Redesigning an antibody Fv against CPR_1590

The target was the UPF0473 protein CPR_1590 from Clostridium perfringens.

Target sequence: MEEKQIMAFRDEEGNKVEFEVVAKIYLGEKNKKEYIVLSPVEGNGDEADDFVFRVDKVNDSVEYNLVEDDEEFRLVKKEYKKLLY

Starting Fv, with VH and VL each numbered sequentially: VH: QVQLVESGGGVVRPGRSLRLSCAASGFTFSDYSMNWVRQAPGKGLEWVAYIYFLIRVKYYRDSVKGRFTISRDDSKNTLYLQMNSLRTEDTAVYYCARGRDLYDEDDNLFEIMDVWGLGTTVTVSS VL: DIVMTQSPLSLSVTPGEPASISCRSSQSLVDSNGLNYLDWYLQKPGHSPQLLIYLASNRFSGVPDRFSGSGSGTEYTLKISRVEAEDVGVYYCMQTRQKPYTFGQGTKLEIK

Backbone model:
């Protein structure tokens, strides 16, 4: 089995918001491009939003950038479908 | 037969809310992305919102962000659009449209909106 | 946002004659896979839109072969080789290269 991976962020008001890491997705040669799918721990049922972030390494730190480009989104969802089928 | 039927439209004053529903039948709803597209009276088509089927990733046109929420209940085969803080410029016929993932011969993914509903009319007037 | 511009906005055609509708985008609709993310729709009077052409040139199921699409990059064309009475309506191009998806203004096709 797995152990749930939880990530914490702060919202605009400084409140801690926790997300479950639903999936990690790797693209490109040697899996150099990394993406994560996050689901809110305290979701509102059918109104909950899930998010896809690209994981970027910048100056020995890590940035999480929301996937807004449809070319990236199509590639990520194609790879994500493989994990389920 | 594949079908989409919208409901929940009506006449409301600015600042009020409406919730649209789109009932799906004849296909496995949980295998498809969904879109809302609207058409103001005498005007062209305008895409409003999108929701994916494997995860609840959502996209909106800028003019409705923060006011509209797209959602789905796969157990009821139903798509929703919650419309808050309605404005006169939101007056339109609202269509739901099924998004179908397809692949070309090189295994490139693309989507089409292959099935459209009948539309439901929203009128926002003072 | 990608702006889609159609021309002409209105077209009156004698039955049996060809028709041509153009669509221009403010930026390329081609991504790195070489596909052109441009679809064409017809909205007949009193009806919801129906898909005609996807990815610039592919006819959707059930669409007559008198409809054809072409183009690449920022310029696309829908052609009807012989217009019939049932082709009356408003034609829209739409890009799916990038959200928000955007439509052209529409081209109203009428019979003379």
């Amino acid at each position: 089995m797995e152990e749930k991976q939880i990530m914490a962020f702060r919202d605009e008001e400084g409140n801690k918001v926790e997300f479950e890491v639903v999936a990690k997705i790797y693209l490109g040669e040697k899996n150099k491009k990394e993406y994560i799918v996050l689901s809110p721990v305290e979701g509102n049922g059918d109104e909950a939003d899930d998010f896809v972030f690209r994981v970027d390494k910048v100056n020995d730190s890590v940035e999480y950038n929301l996937v807004e480009d449809d070319e990236e989104f199509r590639l990520v969802k194609k790879e994500y479908k493989k994990l389920l089928y | 037969q594949v079908q989409l039927v919208e409901s929940g439209g009506g006449v409301v004053r600015p600042g009020r809310s409406l919730r649209l529903s789109c009932a799906a039948s004849g296909f496995t709803f949980s295998d498809y992305s969904m879109n809302w597209v609207r058409q103001a009276p005498g005007k062209g088509l305008e895409w409003v919102a999108y929701i994916y089927f494997l995860i609840r990733v959502k996209y909106y046109r800028d003019s409705v962000k923060g006011r509209f929420t797209i959602s789905r209940d796969d157990s009821k085969n139903t798509l929703y659009l919650q419309m808050n803080s309605l404005r006169t410029e939101d007056t339109a016929v609202y269509y739901c449209a099924r998004g179908r993932d397809l692949y070309d011969e090189d295994d490139n993914l693309f989507e089409i909106m292959d099935v459209w509903g009948l539309g439901t009319t929203v009128t926002v007037s003072s | 946002d990608i702006v889609m511009t159609q021309s002409p906005l209105s077209l009156s055609v004698t039955p049996g004659e060809p028709a041509s509708i153009s669509c221009r985008s403010s930026q390329s609709l081609v991504d790195s896979n070489g596909l052109n993310y441009l679809d064409w729709y017809l909205q007949k009077p009193g009806h919801s839109p129906q898909l005609l052409i996807y990815l610039a040139s592919n006819r959707f199921s059930g669409v007559p072969d008198r409809f054809s699409g072409s183009g690449s990059g920022t310029e696309y064309t829908l052609k009807i080789s012989r217009v019939e009475a049932e082709d009356v309506g408003v034609y829209y191009c739409m890009q799916t290269r990038q959200k928000p998806y955007t439509f052209g203004q529409g081209t109203k096709l009428e019979i003379k």

All the structures and effects described here came from computation, and none was measured in the laboratory.

We began with VL D31E in CDR-L1. The original aspartate formed a salt bridge with the target's Arg74 while lying against the like-charged Glu71. The variant was predicted to bind better and became the working design. Glutamate kept the same partners, and VH Glu111 gained a salt bridge to Arg74, although some polar contacts to the target's Arg74 and Lys81 disappeared elsewhere. The longer side chain may have let the acidic groups settle more comfortably around the arginine.

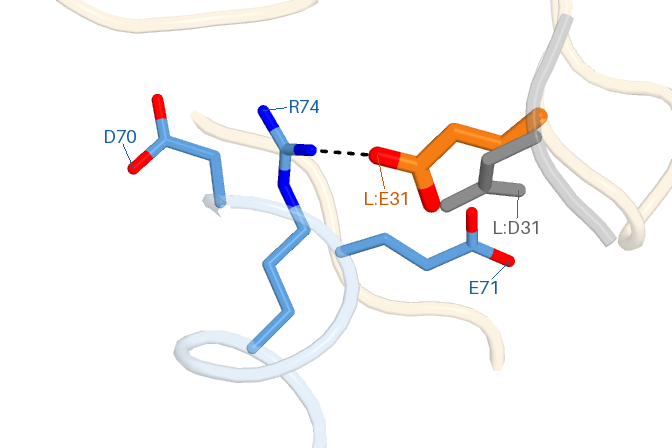
VL D31E beside target Asp70, Glu71 and Arg74, with the old side chain gray, the new one orange and target residues blue. Only one of the repeated predictions is pictured each time, with dashes for its possible hydrogen bonds; only those that persist from model to model count as bonds in the text.

Next came VH D107Q in CDR-H3, where aspartate held the target's Lys78 through a salt bridge and a backbone hydrogen bond. Predicted binding was about the same, so aspartate stayed. Glutamine kept only the backbone bond, while VH Asp101 regained a salt bridge to the target's Lys81. Either the charge at 107 mattered little, or gains nearby offset its loss.

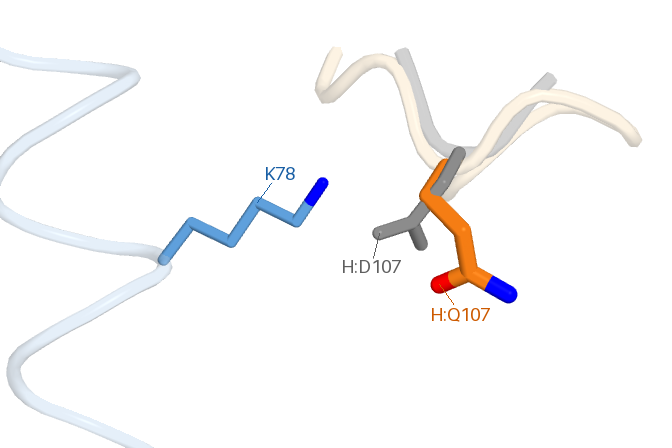
VH D107Q with target Lys78.

VH L54E, in CDR-H2, replaced a leucine that rested against the target's Tyr80, Lys81 and Leu84. This made little difference to predicted binding and was not kept. Glutamate lost Lys81, despite their opposite charges, but still touched Tyr80 and Leu84. Its methylene groups probably stood in for part of the leucine.

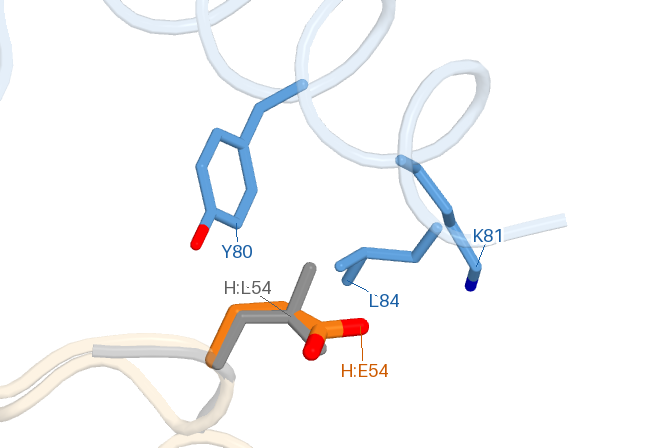
VH L54E among target Tyr80, Lys81 and Leu84.

Back in CDR-H3, VH D101E lengthened an aspartate whose only salt bridge in the working design was to the target's Lys77. The resulting Fv was predicted to bind better, and the replacement was carried forward. Glu101 paired with both Lys77 and Lys81. These lysines lay one helical turn apart, and the extra methylene plausibly helped one carboxylate reach both.

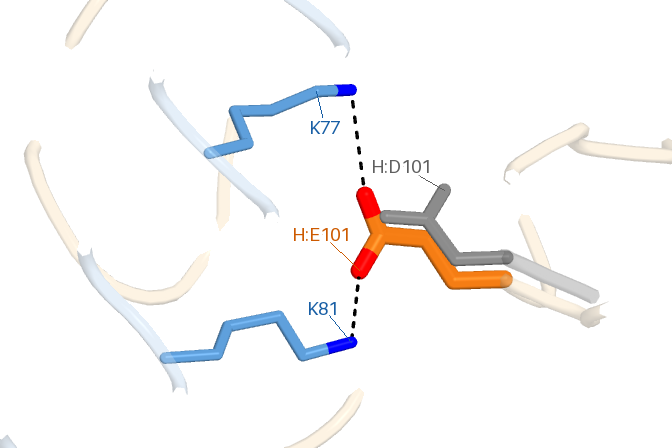
VH D101E with target Lys77 and Lys81.

The following step, VH F53Y, added a hydroxyl to a CDR-H2 phenylalanine that only grazed the target's Lys81. Binding was predicted to be essentially unchanged, and phenylalanine remained. Tyrosine made a hydrogen bond to Lys81, while VL Arg97 lost its salt bridge to the target's Asp69. A bond to a surface lysine competes with water, which may have limited its value.

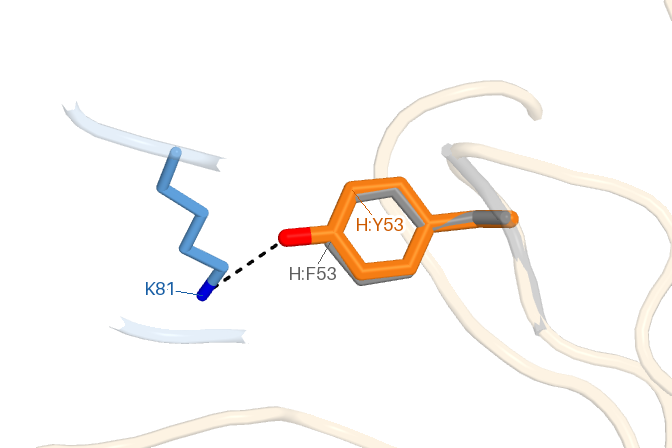
VH F53Y next to target Lys81.

In CDR-L3, VL K99H replaced a lysine that lay against the target's Asp70, making both a salt bridge and a backbone hydrogen bond. This version was predicted to bind slightly better and became the working design. Histidine traded the salt bridge for a hydrogen bond and preserved the other contacts. Elsewhere, VH Arg56 gained packing and a salt bridge with the target's Asp50, and VH Lys58 bonded to the backbone of its Ala48. Apparently a polar partner was enough for Asp70, though the source of the small gain was unclear.

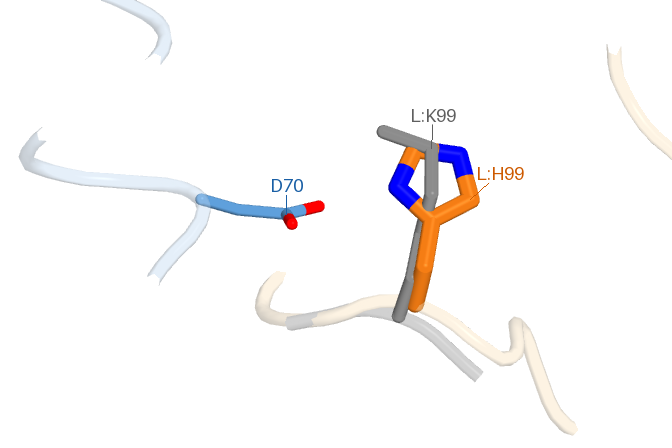
VL K99H with target Asp70.

VH F53Y was then tried on this new background, where the phenylalanine lightly brushed the target's Lys81 and Tyr85. The variant was predicted to bind about equally well and was set aside. The hydrogen bond to Lys81 formed again, and VH Arg56 switched its salt bridge from the target's Asp50 to Asp46. On both backgrounds, then, an added hydrogen bond brought no net benefit.

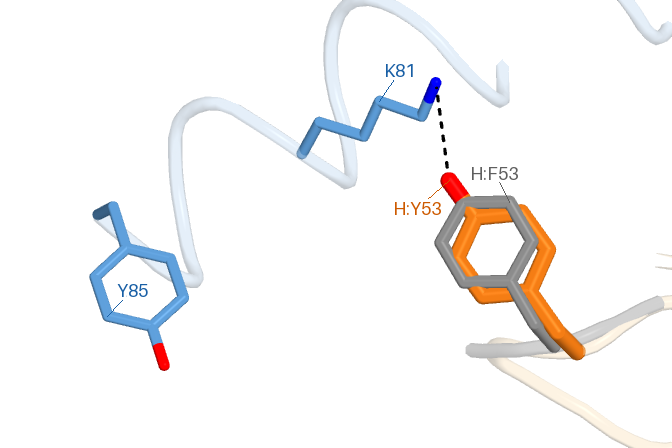
VH F53Y near target Lys81 and Tyr85.

With VH L54N, a small polar amide replaced the leucine lying on the target's Tyr80, Lys81 and Leu84. The design was predicted to bind worse, so leucine stayed. Asparagine reached only Leu84, and the neighbouring VH Ile55 and Arg56 lost contacts with the target's Asp50. Unlike glutamate, it probably offered too little nonpolar length to cover Tyr80.

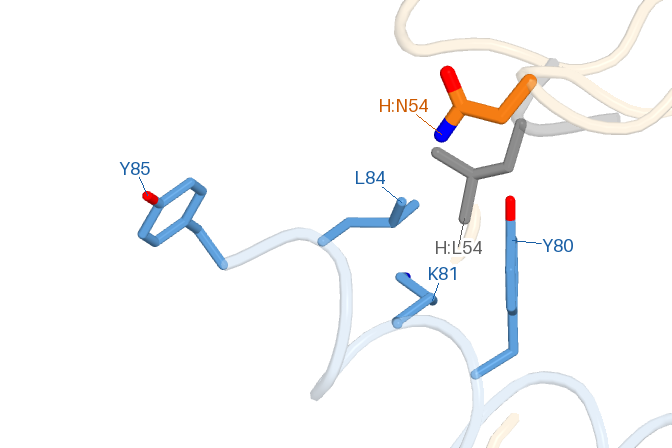
VH L54N with target Tyr80, Lys81, Leu84 and Tyr85.

Further along CDR-H2, VH V57Q changed a valine that leaned on the target's Phe73. Predicted binding hardly moved, and the replacement was dropped. Glutamine still touched Phe73, although VH Tyr59 no longer did. The position seemed able to accept a longer, polar side chain that maintained contact with the ring.

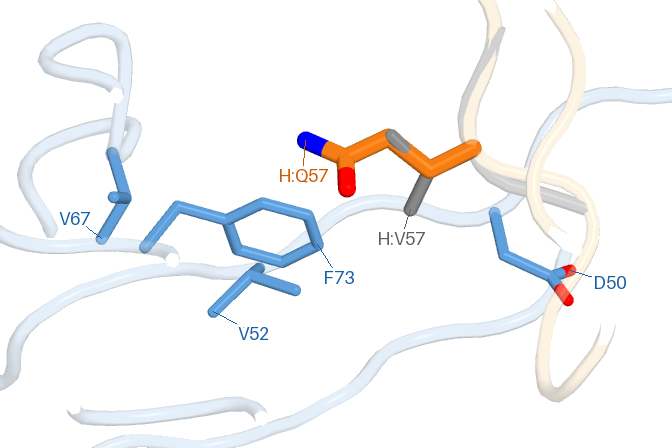
VH V57Q amid target Asp50, Val52, Val67 and Phe73.

The next step, VH L54Y, put an aromatic ring in place of the leucine contacting the target's Tyr80, Lys81 and Leu84. This Fv was predicted to bind worse, leaving the working design as it was. Tyrosine touched Lys81, Leu84 and Tyr85 but left Tyr80, and VH Arg56 again lost its packing against the target's Asp50. Leucine and glutamate both reached Tyr80, whereas asparagine and tyrosine did not, which suggested that this particular contact mattered more than bulk.

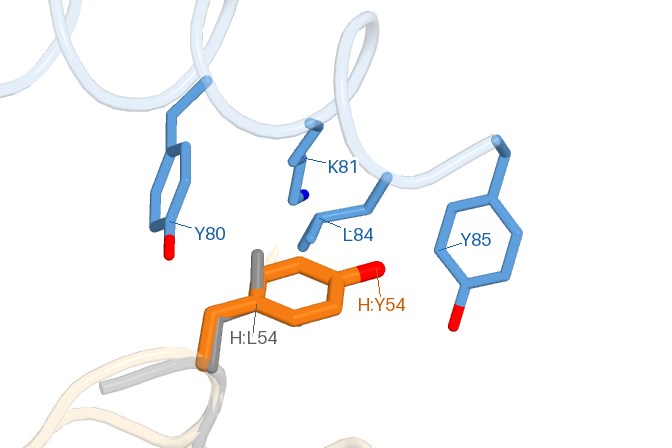
VH L54Y beside target Tyr80, Lys81, Leu84 and Tyr85.

VH D107Y returned to the aspartate that met the target's Lys78 with both its charge and its backbone. The variant was predicted to bind far worse and was discarded. Its binding geometry could not be modelled with confidence, so there were no reliable contacts to explain the result. Since neutral glutamine had been tolerated, the size of the ring was a likelier cause than the missing charge.

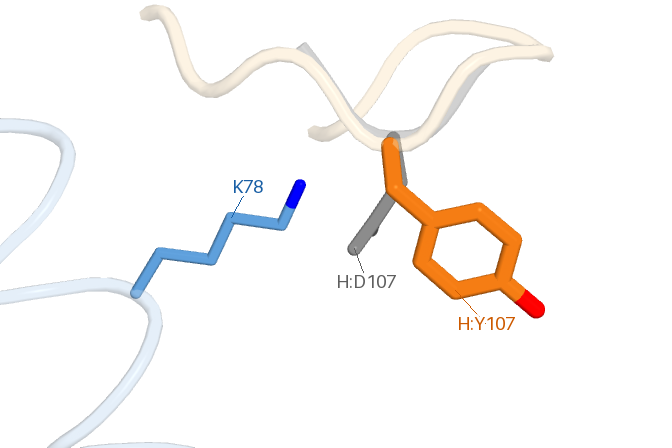
VH D107Y and target Lys78.

In CDR-H2, VH Y52W enlarged a tyrosine that, in the working design, lay against the target's Lys77. With tryptophan the Fv was predicted to bind slightly better, and it became the working design. The indole spanned the target's Phe73, Lys77 and Tyr80, and VH Tyr50 gained a hydrogen bond to Lys77. The broader ring probably covered this face of the helix more fully.

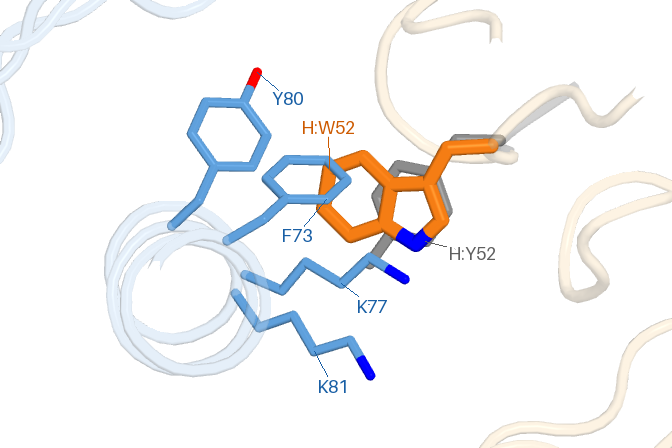
VH Y52W with target Phe73, Lys77, Tyr80 and Lys81.

VH D107E then extended the aspartate that was salt-bridged and backbone-bonded to the target's Lys78. No appreciable change in binding was predicted, and aspartate was retained. Glutamate reproduced both interactions, while VH Trp52 lost contact with the target's Phe73. In contrast to position 101, the extra reach found no second partner, which may be why it added nothing.

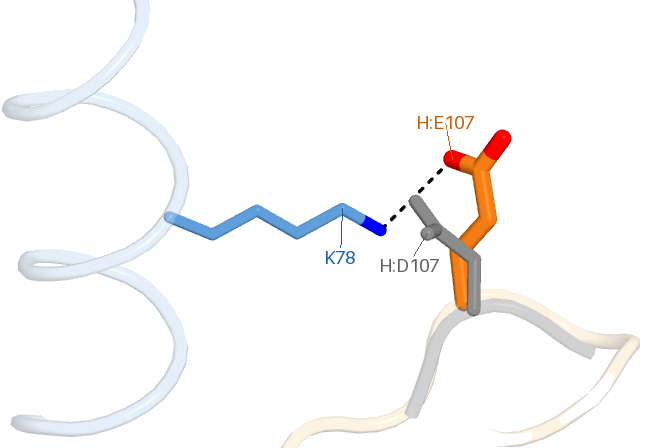
VH D107E next to target Lys78.

VL Q98L, in CDR-L3, replaced a glutamine that hydrogen-bonded to the backbone of the target's Glu68 and Asp70, and also bonded to and rested on the Asp70 side chain. The leucine variant was predicted to bind far worse and was not adopted. Leucine merely skimmed the target's Asp69 and Asp70, and across the interface VH Arg56 lost its hydrogen bonds to the target's Ser39 and Gly45. The amide had probably anchored the loop to this acidic stretch in a way a hydrocarbon could not.

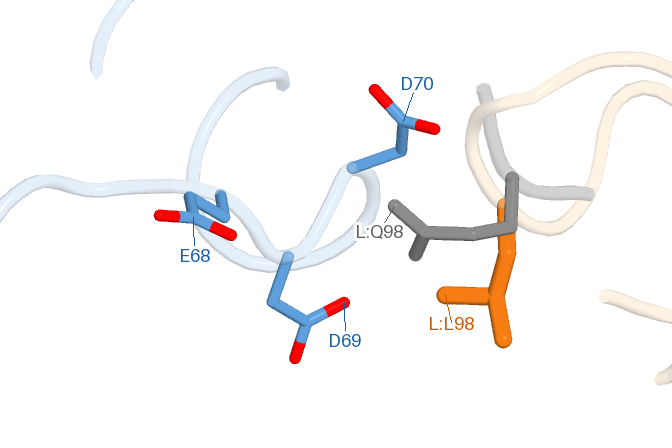
VL Q98L with target Glu68, Asp69 and Asp70.

The best design therefore carried VH Y52W + D101E and VL D31E + K99H. It was predicted to bind far better than the starting Fv, with moderate confidence in the modelled interface.

Final sequence: VH: QVQLVESGGGVVRPGRSLRLSCAASGFTFSDYSMNWVRQAPGKGLEWVAYIWFLIRVKYYRDSVKGRFTISRDDSKNTLYLQMNSLRTEDTAVYYCARGRELYDEDDNLFEIMDVWGLGTTVTVSS VL: DIVMTQSPLSLSVTPGEPASISCRSSQSLVESNGLNYLDWYLQKPGHSPQLLIYLASNRFSGVPDRFSGSGSGTEYTLKISRVEAEDVGVYYCMQTRQHPYTFGQGTKLEIK

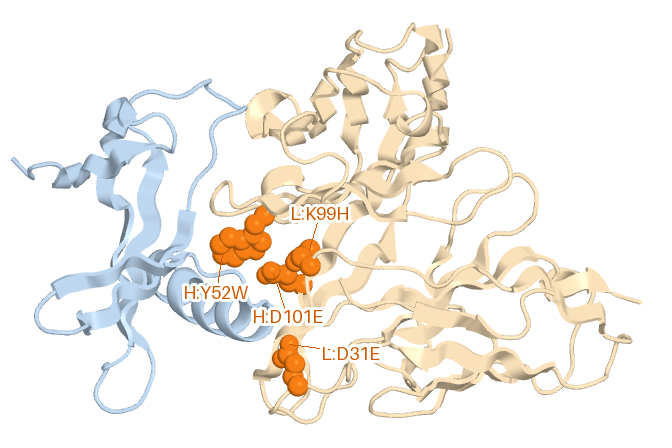
The whole final complex, with the target pale blue, the binder pale orange and the side chains that differ from the start as orange spheres.

So what did this target want from a binder? Along its basic helix, the predictions favored acids with enough reach: glutamate at VH 101 between Lys77 and Lys81, and glutamate at VL 31 beside Arg74. Over the target's Phe73, Tyr80 and Leu84, they favored tryptophan at VH 52, by a small margin, and a side chain at VH 54, such as leucine, that stayed on Tyr80. Around its Glu68 and Asp70, they favored hydrogen-bonding partners, strongly so for glutamine at VL 98 and slightly for histidine at VL 99. VH Arg56 and Lys58 held the target's acidic loop from Gly45 to Asp50 in the model, although neither was varied.

The predictions were indifferent to tyrosine at VH 53, glutamate at VH 54, glutamine at VH 57, and glutamine or glutamate at VH 107. They argued against asparagine or tyrosine at VH 54 and, most strongly, against tyrosine at VH 107 and leucine at VL 98.